Designing an antibody Fv against a DUF2846 protein

The target is a DUF2846 domain-containing protein from Pseudomonadota. Its site spans several strands and neighbouring loops, mixing charged, polar and hydrophobic side chains.

Target sequence: MSAIPRLAFATLIQSLSLVATSAAPGPSELTGAQIKTVFVGNVISEGAHWSAYLLPDGRTKSIELGRPHQGHWKIVGKELCVSISTGVEPECWTVLRKGKAYLLRAHGQDLYEVTPEPLSSKYPFD

Starting Fv: VH: QVQLVQSGAEVKKPGASVKVSCKASGYNFLALYMHWVRQAPGQGLEWMGETRVYRGRTTYNEKFKGKATMTRDTSTSTAYMELSSLRSEDTAVYYCTILHSLKKDLRYWGQGTLVTVSS VL: DIVMTQTPLSLSVTPGQPASISCRSSQSLLRFNGNDYLEWYLQKPGQSPKLLIYKASNRASGVPDRFSGSGSGTDFTLKISRVEAEDVGVYYCFQFFYEQYTFGQGTKLEIK

Binder residues are marked HC (heavy chain) or LC (light chain), and unmarked residues belong to the target. Numbering is sequential along each chain. All structures and binding outcomes here are computed, and none has been measured. Each mutant is compared with the reference, the best design so far, beginning with the starting Fv.

1. Consider HC Y33D in CDR-H1, where the tyrosine lies against H49 and L65 and hydrogen-bonds to E64. Does it raise, lower or preserve predicted binding? Result: Lowers it sharply. The mutant cannot be placed reliably on the target. Aspartate probably sacrifices the ring's packing while bringing a negative charge near E64.

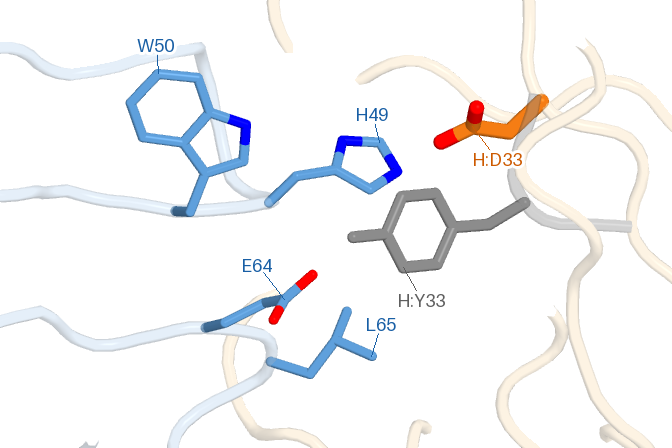
HC Y33D, with the old side chain gray, the new one orange, and target H49, W50, E64 and L65 blue. In every panel, a dashed line is a polar contact in that particular model; some don't hold up in repeat predictions, and the text doesn't count them.

2. LC F97, in CDR-L3, only grazes L65 and G66. Does LC F97M strengthen or weaken the modelled complex? Result: Weakens it greatly, leaving the binding geometry uncertain. Such slight contacts do not explain the loss, though the ring may support the surrounding loops.

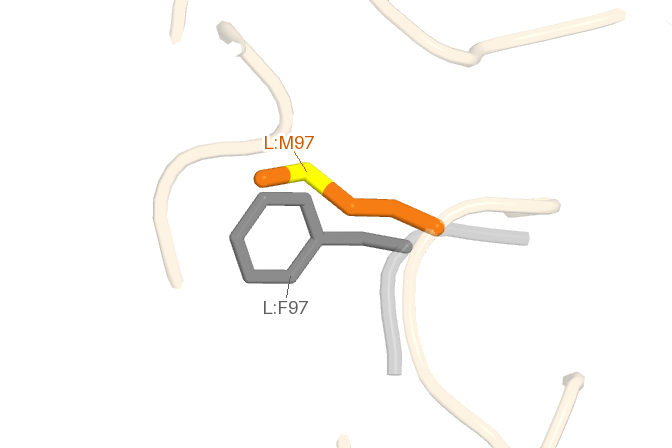
LC F97M, with no target residue close enough to draw.

3. HC L30, in CDR-H1, rests on H107 and Q109. What does HC L30T do to predicted binding? Result: It impairs binding severely, and no dependable pose emerges. The shorter, more polar threonine probably cannot cover the same surface.

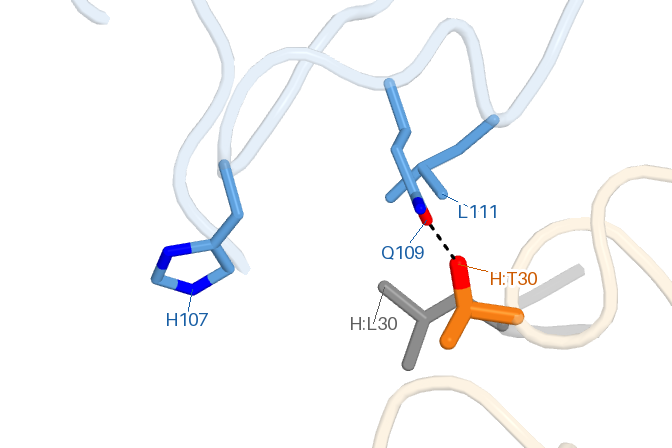
HC L30T beside target H107, Q109 and L111.

4. HC L30N replaces the same leucine over H107 and Q109. What is the expected affinity change? Result: A large decrease, again without a trustworthy pose. Asparagine is close to leucine in size, which suggests that hydrophobic character matters here.

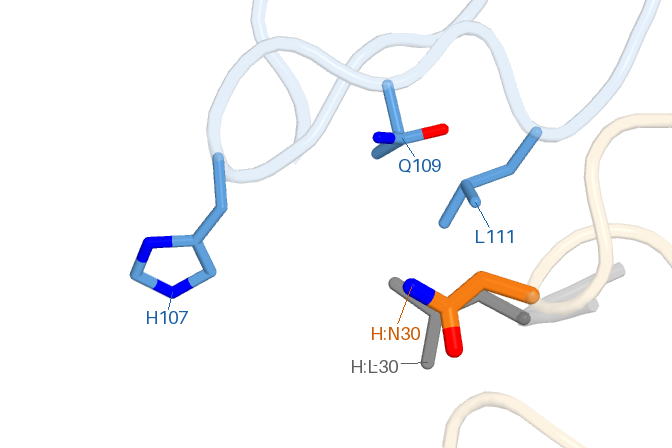
HC L30N beside target H107, Q109 and L111.

5. HC Y54, in CDR-H2, nestles against E91, A106, H107 and L111. Were the binder to carry HC Y54G, how would it fare? Result: Likely far worse than the reference. Its placement is unresolved, but removing the side chain presumably empties this patch and loosens the loop.

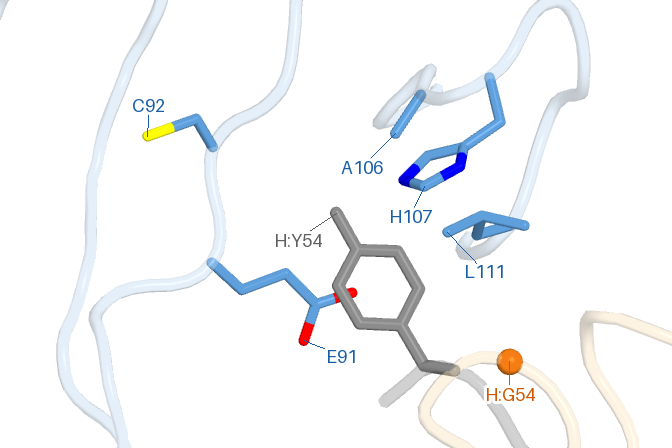
HC Y54G among target E91, C92, A106, H107 and L111.

6. HC A31, in CDR-H1, sits against L111. Which word fits the predicted binding of HC A31I: stronger or weaker? Result: Weaker. Isoleucine still meets L111, but HC N28 loses its hydrogen bond to the D110 backbone. The extra bulk may nudge the loop out of position.

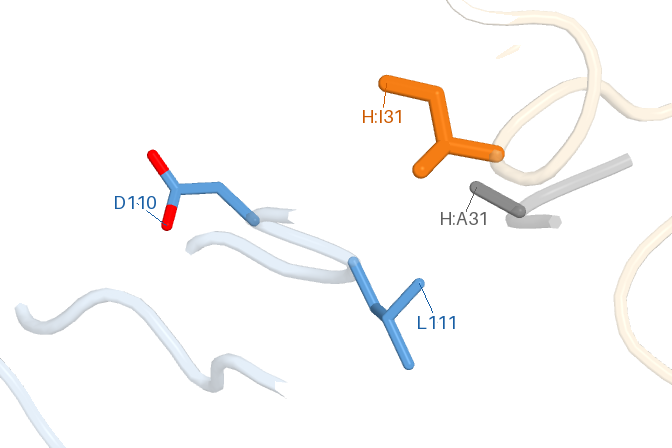
HC A31I near target D110 and L111.

7. Consider HC R55Y in CDR-H2, where the arginine forms a salt bridge with E89 and a hydrogen bond to the P90 backbone. Does it raise, lower or preserve predicted binding? Result: Lowers it. The new contacts cannot be assigned with confidence, but a neutral ring is probably a poorer partner for this acidic loop.

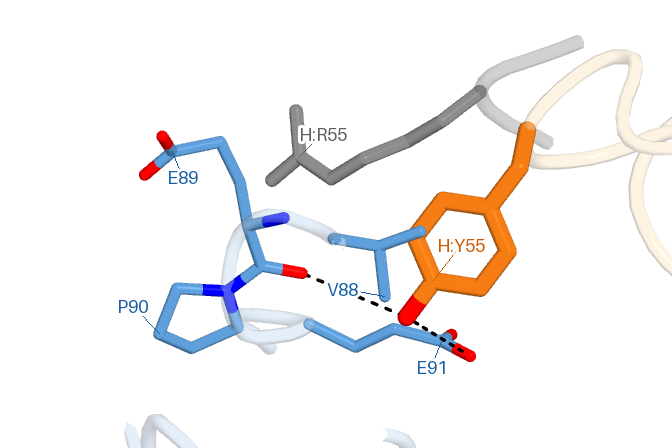
HC R55Y alongside target V88, E89, P90 and E91.

8. HC Y54F alters the tyrosine that meets E91, A106, H107 and L111. Does it strengthen or weaken the modelled complex? Result: Weakens it, though less than glycine does, and the pose is uncertain. Phenylalanine lacks only the hydroxyl, so both ring and hydroxyl appear to contribute.

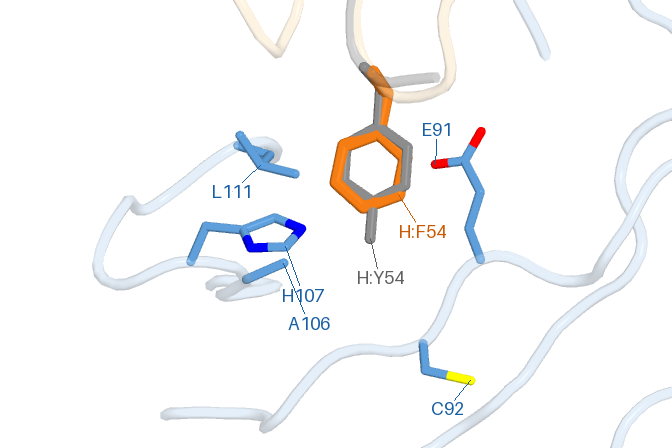
HC Y54F among target E91, C92, A106, H107 and L111.

9. HC Y33K puts lysine in place of the tyrosine contacting H49, E64 and L65. What does it do to predicted binding? Result: It impairs binding severely, with no reliable arrangement of the complex. A charge complementary to E64 seemingly cannot make up for the lost ring.

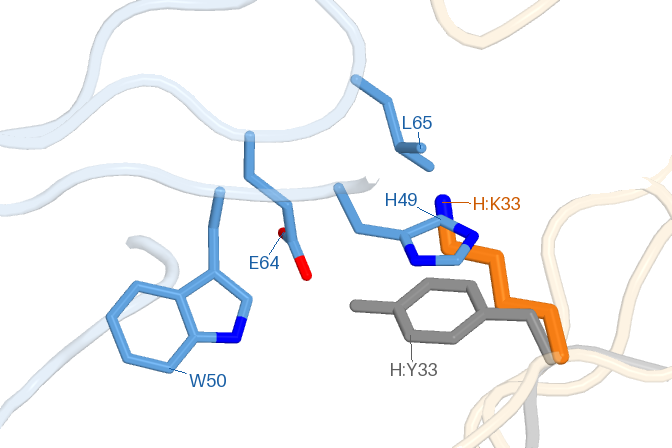
HC Y33K, laid onto the reference's pose, with target H49, W50, E64 and L65.

10. HC R52, in CDR-H2, forms a salt bridge with E91. What is the expected affinity change for HC R52Y? Result: None to speak of. The pose shifts, and the tyrosine hydrogen-bonds to E91 and Y112. New hydrogen bonds also join HC E50 to H49 and LC Y37 to the G47 backbone, while HC L30 leaves H107 and HC Y33 loses its hold on E64 and L65. Gains and losses seem to cancel, and the reference keeps its arginine.

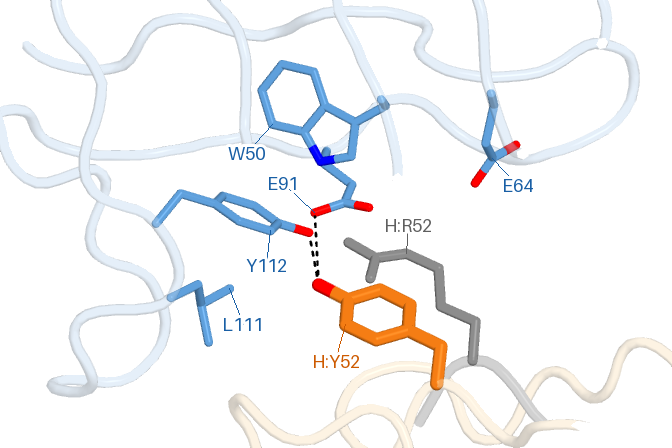
HC R52Y with target W50, E64, E91, L111 and Y112.

11. Were the binder to carry HC Y33I, replacing the tyrosine that lies on H49 and L65 and bonds to E64, how would it fare? Result: Likely worse than the reference, with an unsettled pose. The loss is smaller than with aspartate or lysine, but isoleucine probably cannot reproduce the fit of a flat ring.

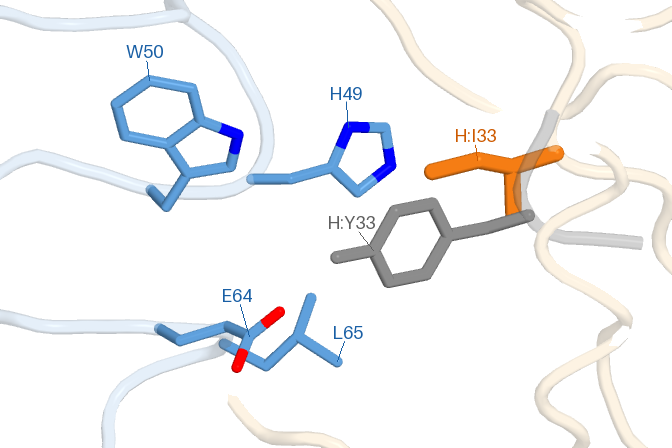
HC Y33I near target H49, W50, E64 and L65.

12. HC S101, in CDR-H3, just brushes A48. Is the predicted binding of HC S101Y stronger or weaker? Result: Much weaker. No convincing pose is found, and one possible reason is that this spot has no room for a large ring. The starting Fv remains the reference.

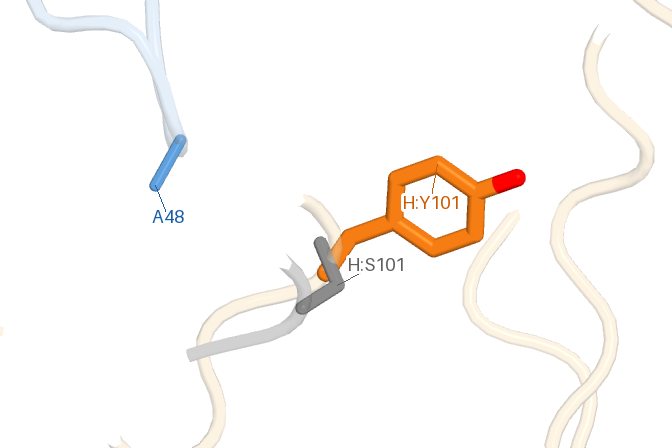
HC S101Y next to target A48.

13. Consider LC Y98E in CDR-L3, where the tyrosine leans on G66 and R67. Does it raise, lower or preserve predicted binding? Result: Raises it, and this mutant becomes the reference. Glutamate only skims L65, but HC R55 gains packing against V88 and LC Y37 hydrogen-bonds to the A48 backbone. The glutamate makes no salt bridge with R67, so the benefit may come from letting the Fv settle differently.

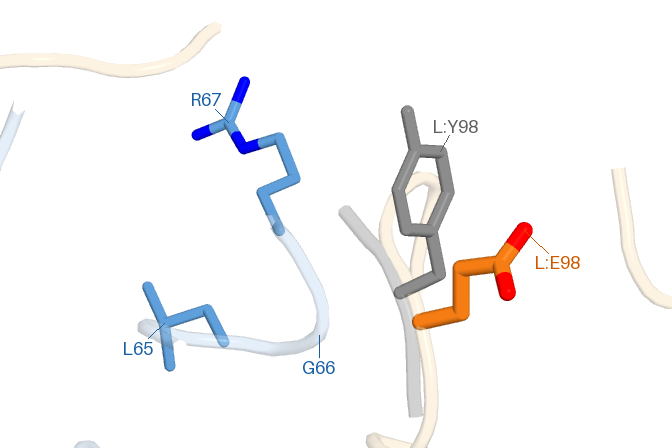
LC Y98E beside target L65, G66 and R67.

14. LC Y101, also in CDR-L3, has only a glancing contact with L65. Does adding LC Y101R strengthen or weaken the modelled complex? Result: Strengthens it greatly, and the reference now carries both replacements. The arginine only grazes H49 and L65. Elsewhere, the HC F29 backbone gains a hydrogen bond to Q109 and LC R31 settles against L65, while HC Y33 gives up its E64 bond and L65 packing and HC R52 leaves I84. The effect is probably indirect, and these contacts do not readily explain its size.

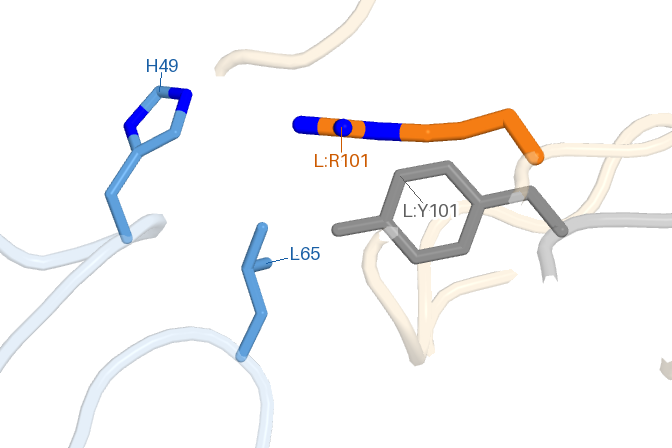
LC Y101R near target H49 and L65.

15. HC L102, in CDR-H3, covers G47 and A48 in this reference. What does HC L102G do to predicted binding? Result: It impairs binding severely. Glycine scarcely reaches E46, G47 and A48. HC Y54 gains packing with H107 and LC F32 with K122, but hydrogen bonds are lost from the HC F29 and HC L30 backbones to Q109 and from HC Y54 to the C92 backbone. The leucine, which is retained, may brace the Fv in a position that permits those bonds.

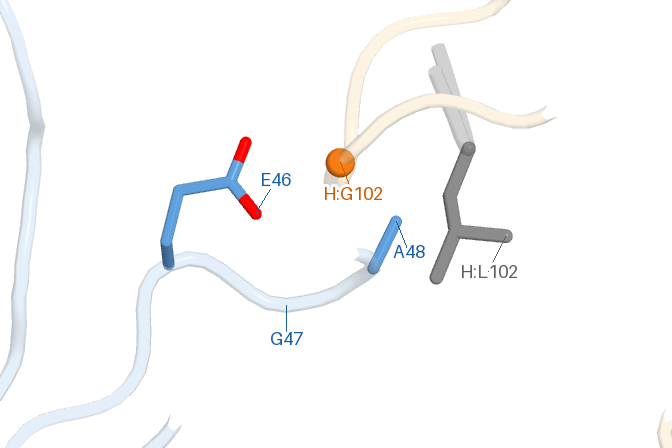
HC L102G beside target E46, G47 and A48.

16. HC Y33 now rests against H49 alone. What is the expected affinity change for HC Y33L? Result: A large decrease, with no well-defined pose. Even without the E64 bond, tyrosine seems to supply a shape that hydrophobicity alone cannot replace.

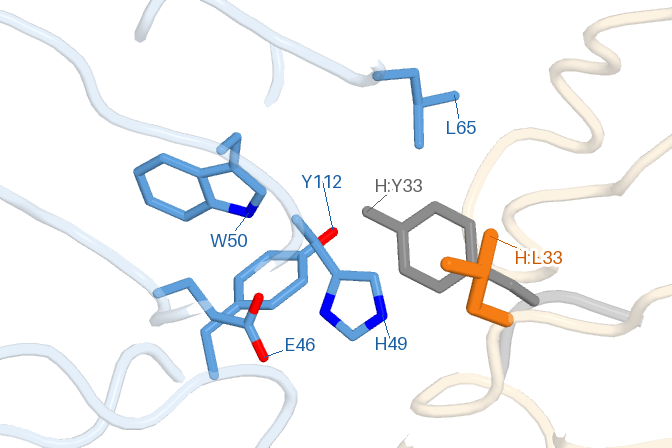
HC Y33L with target E46, H49, W50, L65 and Y112.

The best design is mutant 14, which carries LC Y98E and LC Y101R. It is predicted to bind far better than the starting Fv, with a confidently modelled interface.

Final Fv: VH: QVQLVQSGAEVKKPGASVKVSCKASGYNFLALYMHWVRQAPGQGLEWMGETRVYRGRTTYNEKFKGKATMTRDTSTSTAYMELSSLRSEDTAVYYCTILHSLKKDLRYWGQGTLVTVSS VL: DIVMTQTPLSLSVTPGQPASISCRSSQSLLRFNGNDYLEWYLQKPGQSPKLLIYKASNRASGVPDRFSGSGSGTDFTLKISRVEAEDVGVYYCFQFFEEQRTFGQGTKLEIK

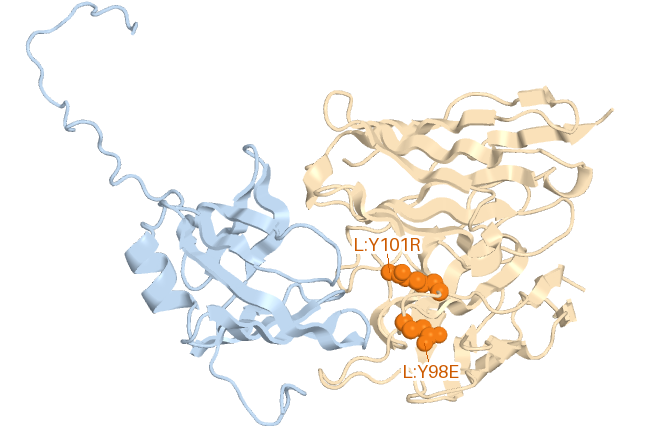
The whole final complex, with the target pale blue, the binder pale orange, and the LC Y98E and LC Y101R side chains as orange spheres.

The predictions favor an interface carried largely by the heavy chain. They prefer tyrosine at HC 33 against H49 and at HC 54 against E91, A106 and L111, and leucine at HC 30 over H107 and Q109 and at HC 102 over G47 and A48. Arginine suits the acidic part of the site: HC R55 lies along V88 and E89, and HC R52 pairs with E91, though tyrosine does about as well at HC 52. Salt bridges from HC R57 to E64 and LC E99 to R67 also appear in the model, but no mutant tests them.

In CDR-L3, the predictions favor keeping phenylalanine at LC 97, with glutamate at LC 98 and, alongside it, arginine at LC 101, although these positions make little direct contact. They argue against bulk at HC 31 or HC 101, against shrinking the contact leucines or making HC 30 polar, against tyrosine at HC 55, and against giving up the ring at HC 33 or even the hydroxyl at HC 54.